Designing a helical minibinder against a DUF4303 domain

A protein surface that mixes carboxylates, hydroxyls and exposed nonpolar groups poses a hard chemical problem: a binder must strip water from it and repay the cost with well-placed partners. Our example is a DUF4303 domain-containing protein from Pseudomonas entomophila, and the binder is a 67-residue miniprotein that meets it with two helices. All structures and binding effects described here are predictions, and none has been measured.

The target sequence is: MHTEKLTMDWAGLKEHIADAVIQSLPELLAAHPGENVYAIALYTDSSAMTVALAANSWEALEIKLRAEDELDRQDLEAAYTWATSEWVYEGWGGQHFEPVCERLRESEARSDFDTFKQTVISCMVEALECVSRKGVFESICHVRPILFVSMTDDNAAEGIENSSARMLNSNEVLHKFLARYQV

The starting binder is: MTRRERLRDRVALKGALKQLQRALDWFEEVRAEARRSGRPPSEQSRAMFLRELNAIASAIAMRRGLQ

The predicted pose of the binder on its target:
């Protein structure tokens, strides 16, 4: 007996991701009162097995930069500011995202992997758009953070970061982000 | 090698190494569940782990081609 092709509930996945963001961010700010979050990202891996949240604050950034020698600080500032893998609050709220990750790992839609992965990436962008439309970032962050989507182990990460940032941010904030690795 | 290229390489390598640790941790959880259930890890879980290891290795190897 052939199982019919199963379609993932993508609208539900998007809402699940958005709910996980909404649950995670207030916990971050309660745990770190007085810190000013400037960037928030969702990220996945090259196999689209996970969705995770990363965030950074100016205060966490300053501490990390101050730990570097003066010459190294200049060379590392762009990476420490903008790369999720360098951020202090990488993987924040993992318990809220684990059910999403389980859905991704168990989905039969993975049989068309390229489409599956692109759709997961789109869902992450749409989830951040949904949270943004609800005014959540303005209500819990002093200044609206830059928002983007990334990948931890995929050579396409920079392109996805740039394209998602264009969709999620205003032109002024966007220009600083897009220029982050310029000589 | 330019400053821009060095920064991109650092970011990519750090991301790949962090993902390696996460993939290993995840598959250890899969193996622990297999031990509890008395059944081997599912074929899908094994295939996903191997795919992810190959992706990580490819990301690292690309940076080695720059050296």
């Amino acid at each position: 007996m052939h199982t019919e092709k199963l379609t993932m509930d993508w609208a539900g996945l998007k809402e699940h991701i958005a709910d996980a963001v909404i649950q995670s961010l207030p916990e971050l700010l309660a745990a770190h009162p007085g810190e000013n979050v400037y960037a928030i990202a969702l990220y996945t891996d090259s196999s689209a097995m996970t969705v995770a949240l990363a965030a950074n604050s100016w205060e966490a950034l300053e501490i990390k930069l101050r730990a570097e020698d003066e010459l190294d600080r200049q060379d590392l500032e762009a990476a420490y500011t903008w790369a999720t893998s360098e951020w202090v609050y990488e993987g924040w709220g993992g318990q809220h995202f684990e059910p999403v990750c389980e859905r991704l790992r168990e989905s039969e839609a993975r049989s068309d992997f390229d489409t599956f992965k692109q759709t997961v990436i789109s869902c992450m962008v749409e989830a951040l758009e949904c949270v943004s439309r609800k005014g959540v970032f303005e209500s819990i962050c002093h200044v609206r953070p830059i928002l983007f989507v990334s990948m931890t182990d995929d050579n396409a990460a920079e392109g996805i970061e740039n394209s998602s940032a264009r969709m999620l941010n205003s032109n002024e904030v966007l220009h600083k982000f897009l220029a982050r690795y310029q000589v | 090698m330019t400053r821009r290229e060095r920064l991109r390489d650092r970011v990519a390598l750090k991301g790949a190494l962090k993902q390696l640790q996460r993939a290993l941790d995840w598959f250890e959880e899969v193996r622990a569940e297999a031990r509890r259930s008395g059944r081997p890890p599912s074929e899908q879980s094994r295939a996903m782990f191997l795919r992810e290891l190959n992706a990580i290795a490819s990301a690292i190897a690309m940076r080695r081609g720059l050296q």

Each trial changes the binder and is compared with the parent sequence, meaning the best design up to that point.

We begin in the first helix with Leu7Ala, at a leucine that rests against the target's Tyr181. The substitution is predicted to reduce affinity. Alanine still reaches Tyr181, and new contacts appear nearby, so the contacts alone do not explain the loss. The smaller side chain may simply bury less surface.

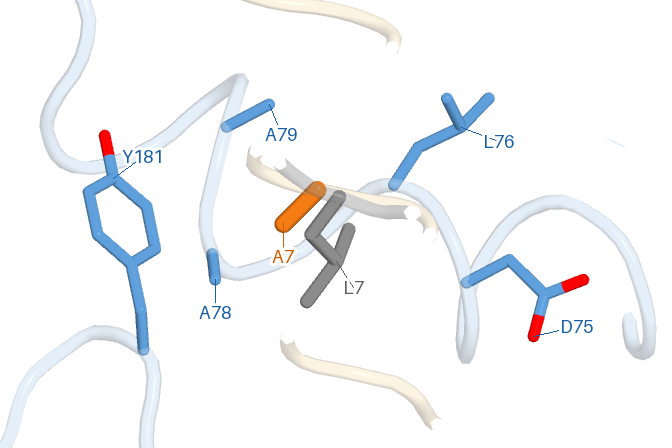
Leu7Ala near target Leu76, Ala78, Ala79 and Tyr181, with the old side chain gray, the new one orange and target residues blue. Each close-up shows one of several predicted models, with close polar atoms joined by dashes; the discussion ignores those that don't recur across predictions.

Arg22Leu replaces a first-helix arginine that forms a salt bridge with the target's Glu90. In the model, this variant performs far worse than the parent sequence. Leucine finds no steady partner, and binder Glu52 loses its hydrogen bond to target Ser46. A hydrocarbon cannot pair with a carboxylate, which probably accounts for much of the cost.

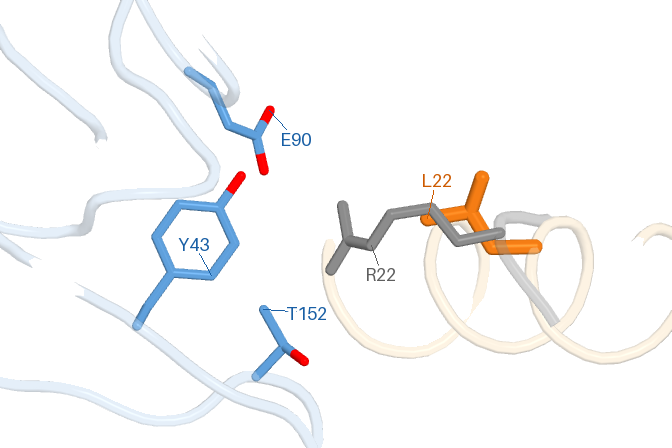
Arg22Leu with target Tyr43, Glu90 and Thr152.

Consider Arg8His, at a first-helix arginine that pairs with target Glu158 and lies against Tyr181. Predicted binding worsens sharply. Histidine makes no lasting contact, and the binder's Arg10 trades target Glu86 for Glu68. Shorter and mostly uncharged, histidine seems unable to anchor this part of the helix.

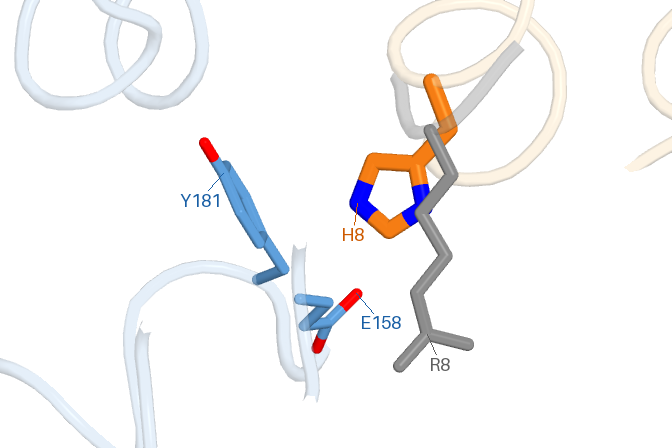
Arg8His with target Glu158 and Tyr181.

Ala16Gly alters a first-helix residue whose backbone hydrogen-bonds to the backbone of target Thr152. According to the prediction, the binder becomes much worse at holding the target. That bond is no longer steady, and binder residues 4 and 8 lose contact with target Tyr181. Glycine has the same backbone bonding groups, so its flexibility is the likely cause.

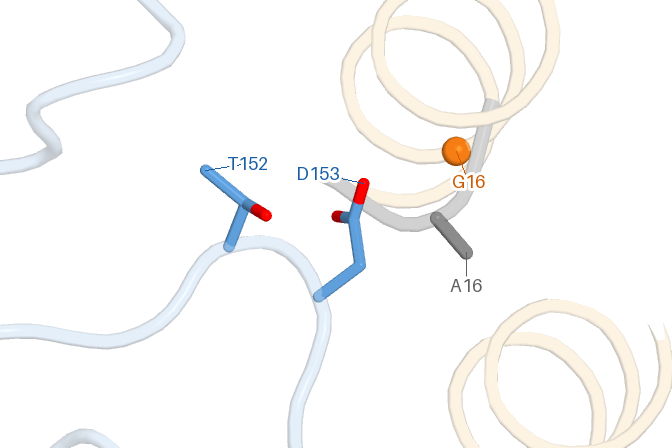
Ala16Gly with target Thr152 and Asp153.

Arg4Gln lies near the start of the first helix, where arginine touches target Tyr181 and Val183 and hydrogen-bonds to the Tyr181 backbone. Predicted affinity goes up. Glutamine settles against Tyr181 and Gln182 without that bond, so the contacts offer no clear explanation. Perhaps a smaller, neutral side chain sits more comfortably in this arginine-rich stretch. Arg4Gln joins the parent sequence.

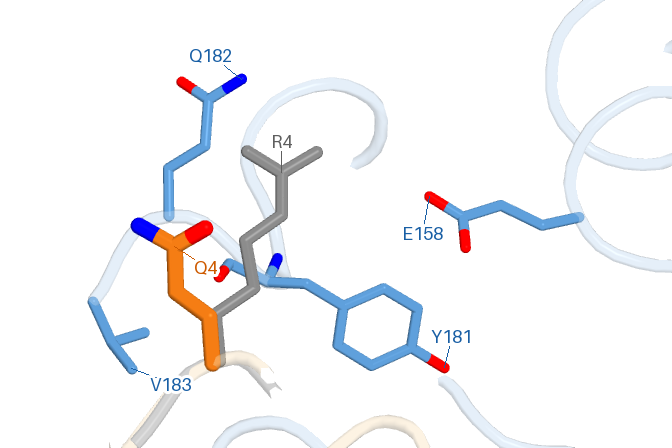
Arg4Gln with target Glu158, Tyr181, Gln182 and Val183.

Ala16Val returns to the alanine that shares a backbone bond with target Thr152. Incorporating it is expected to reduce affinity greatly. The bond survives and valine touches target Asp153, but binder Ile56 loses its own contact with Asp153. The branched side chain may crowd this spot, and valine, like glycine, favors a helix less than alanine does.

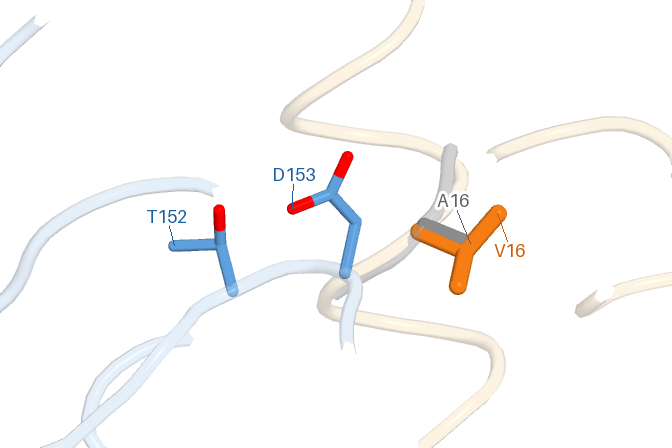
Ala16Val with target Thr152 and Asp153.

In the second helix, Ile56Lys replaces an isoleucine that leans on target Asp153. The substitution strongly reduces computed affinity. Yet lysine gains a salt bridge with Asp153 and a hydrogen bond to target Ser46, while binder Val11 loses target Tyr181. The local contacts do not explain this result, though partly burying a charge may cost more than the new bonds repay.

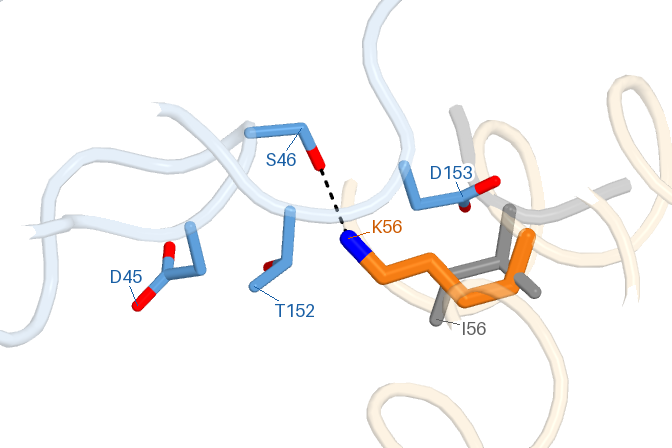
Ile56Lys with target Asp45, Ser46, Thr152 and Asp153.

Glu52Asn changes a second-helix glutamate that hydrogen-bonds to target Ser46 and Ser47, touches Met49, and sits close to the like charges of Asp45 and Asp153. The variant is predicted to perform better than the parent sequence. Asparagine keeps bonds to both serines and adds bonds to both aspartates. The likely lesson is that a neutral amide can donate hydrogen bonds to carboxylates that would repel a glutamate. Glu52Asn is carried forward alongside Arg4Gln.

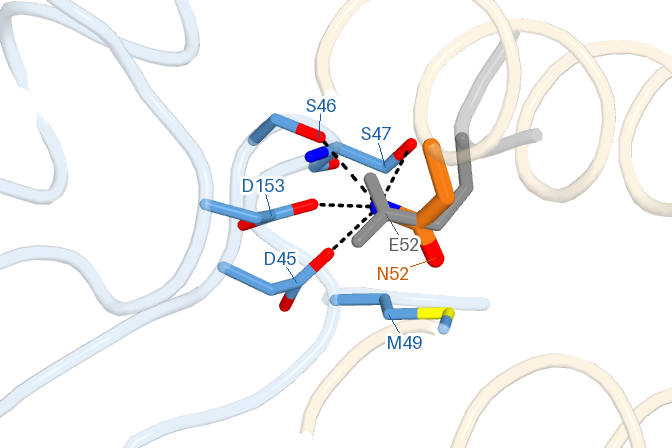
Glu52Asn with target Asp45, Ser46, Ser47, Met49 and Asp153.

Now take Gln19Arg, at a first-helix glutamine that fits against target Asp45 and Asp153 and hydrogen-bonds to Thr152. Modelled binding is far worse. The prediction cannot place this binder reliably, so its contacts are unknown. Arginine may be too large for the space, despite the complementary charge.

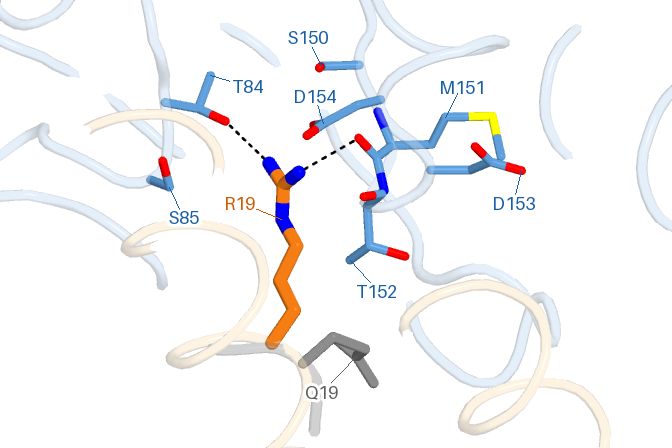
Gln19Arg with target Ser85, Thr152, Asp153 and Asp154.

Asn52Tyr replaces the asparagine bonded to target Asp45, Ser46, Ser47 and Asp153. The prediction makes this binder much worse at holding the target. Tyrosine lies against Asp45 and Met49 but makes none of those bonds, and binder Lys18 and Gln44 lose hydrogen bonds to the target's backbone. The ring appears too bulky for this polar pocket.

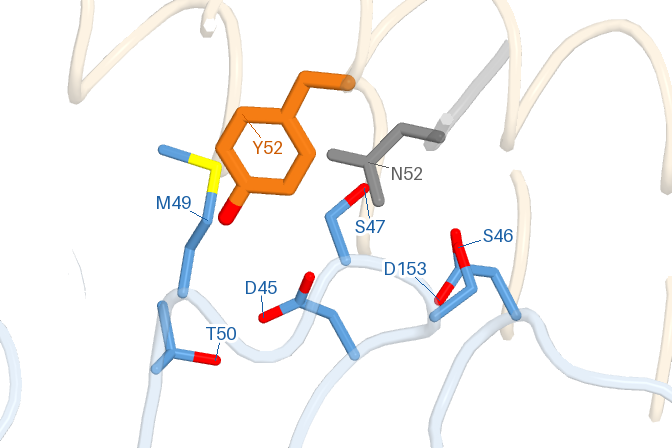
Asn52Tyr with target Asp45, Ser46, Ser47, Met49 and Asp153.

Arg3Gln alters an arginine at the tip of the first helix that pairs with target Asp75, bonds to the Gln74 backbone and touches Val183. Predicted affinity stays about the same, and the parent sequence stands. Glutamine keeps only the Val183 contact. Polar bonds at the rim compete with water, which may be why these seem dispensable.

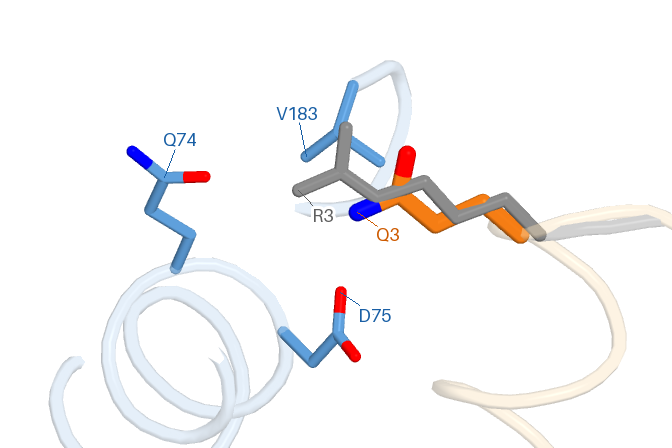
Arg3Gln with target Gln74, Asp75 and Val183.

Gln19Asn shortens the glutamine that reaches target Asp45, Thr152 and Asp153. Incorporating it is predicted to reduce affinity sharply. Asparagine bonds to Asp153 but loses Thr152 and Asp45, and binder Asn52 also loses its bond to Asp45. With both a longer and a shorter residue faring poorly, the position appears to need glutamine's particular reach.

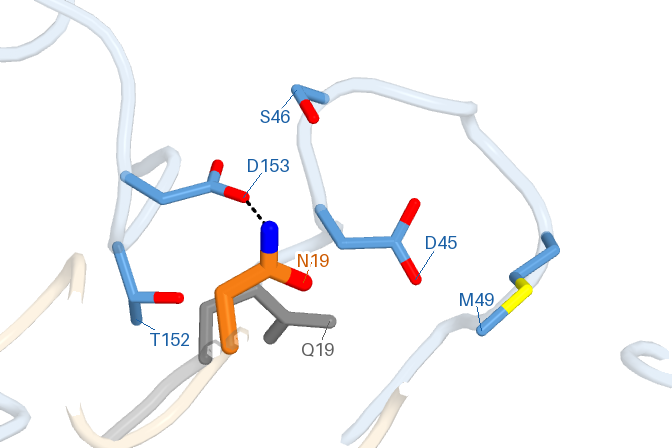
Gln19Asn with target Asp45, Ser46, Thr152 and Asp153.

Arg51Trp replaces a second-helix arginine that rests on target Phe113, near the like charge of Arg110. The substitution greatly reduces predicted affinity. Tryptophan keeps the Phe113 contact and removes the charge, but binder Gln44 loses target Arg110, and binder Met48 loses its backbone bond to target Ser47. The rigid ring probably shifts the binder out of position.

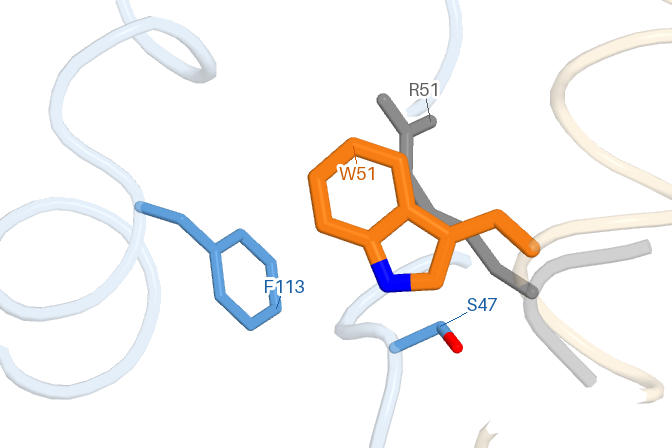
Arg51Trp with target Ser47 and Phe113, the old binder overlaid on the new pose.

Gln4Asn shortens the glutamine lying against target Tyr181 and Gln182. The variant performs on par with the parent sequence in the model and is not kept. Asparagine adds hydrogen bonds to the backbone of target Tyr181 and Val183. These may be worth little at a flexible chain end, where either amide seems to serve.

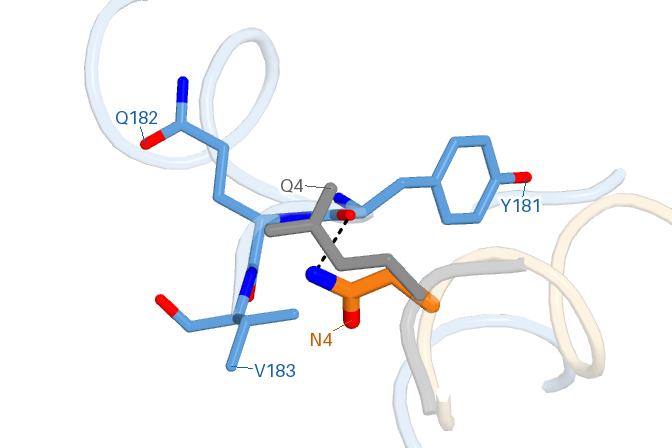
Gln4Asn with target Tyr181, Gln182 and Val183.

Consider Ala55Ser, at a second-helix alanine that only grazes target Ser46 and Asp153. It leaves predicted binding essentially alone and is not adopted. Serine bonds to the Asp153 backbone, a gain that plausibly just offsets the cost of taking its hydroxyl out of water.

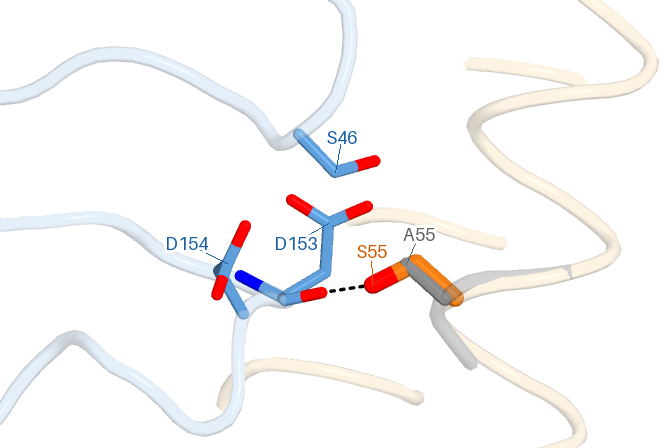
Ala55Ser with target Ser46, Asp153 and Asp154.

Arg8Met revisits the arginine that engages target Glu158 and Tyr181. According to the prediction, the binder holds the target far less well. Methionine merely brushes target Asp75 and Ala79, and binder Arg3 and Leu7 now meet target Asp72, suggesting that the helix has moved. Neither methionine nor histidine keeps the Glu158 salt bridge, so length without charge appears insufficient.

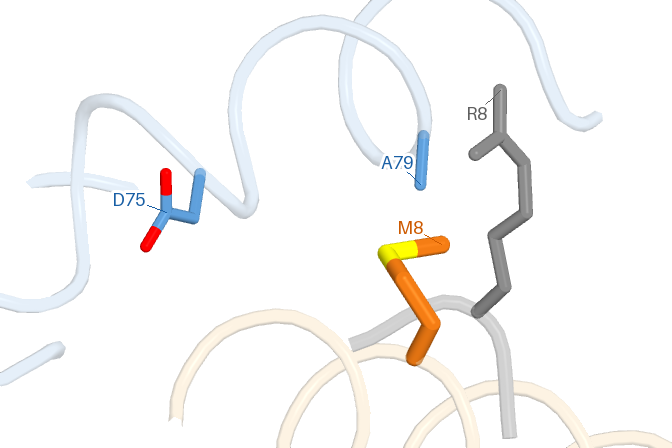
Arg8Met with target Asp75 and Ala79, the old binder overlaid on the new pose.

Gly15Ser adds a side chain where the first helix passes lightly over target Ser85, Thr152 and Asp153. Predicted affinity is about unchanged, so the parent sequence is retained. Serine touches Thr152 and bonds to its backbone, while binder Lys18 loses close contact with target Ser85 and Glu90. The gains and losses may cancel.

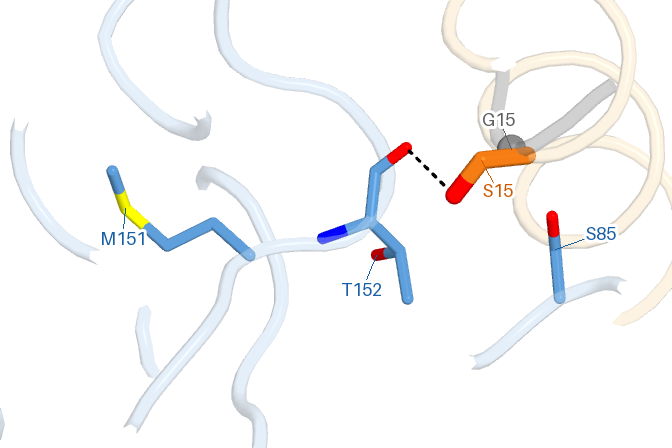
Gly15Ser with target Ser85, Met151 and Thr152.

The best design overall is Arg4Gln/Glu52Asn, which has a confidently modelled interface and is predicted to bind far better than the starting binder.

Its sequence is: MTRQERLRDRVALKGALKQLQRALDWFEEVRAEARRSGRPPSEQSRAMFLRNLNAIASAIAMRRGLQ

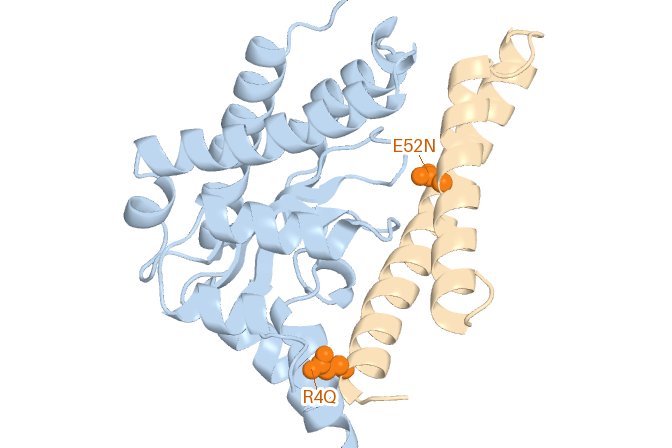
The final complex, with the target pale blue, the binder pale orange and the side chains that differ from the start as orange spheres.

What, then, does this target want? At the pocket formed by its Asp45, Ser46, Ser47, Thr152 and Asp153, the predictions favor neutral amides of the proper length, namely binder Asn52 and Gln19, with Ala16 and a nonpolar Ile56 alongside. Along the first helix they favor arginines at binder positions 8 and 22, facing target Glu158 and Glu90. They also prefer leucine to alanine at position 7, a neutral amide at position 4, and arginine to tryptophan at position 51, against target Phe113. Binder positions 3, 15 and 55 tolerate the small polar changes tried.

The predictions disfavor a negative charge between the target's aspartates, bulky rings at binder positions 51 and 52, and glycine or valine at position 16. They also caution against assuming that acidic residues invite any positive charge, since arginine at position 19 and lysine at position 56 both fare much worse. A new bond seems to help only when the side chain making it also fits.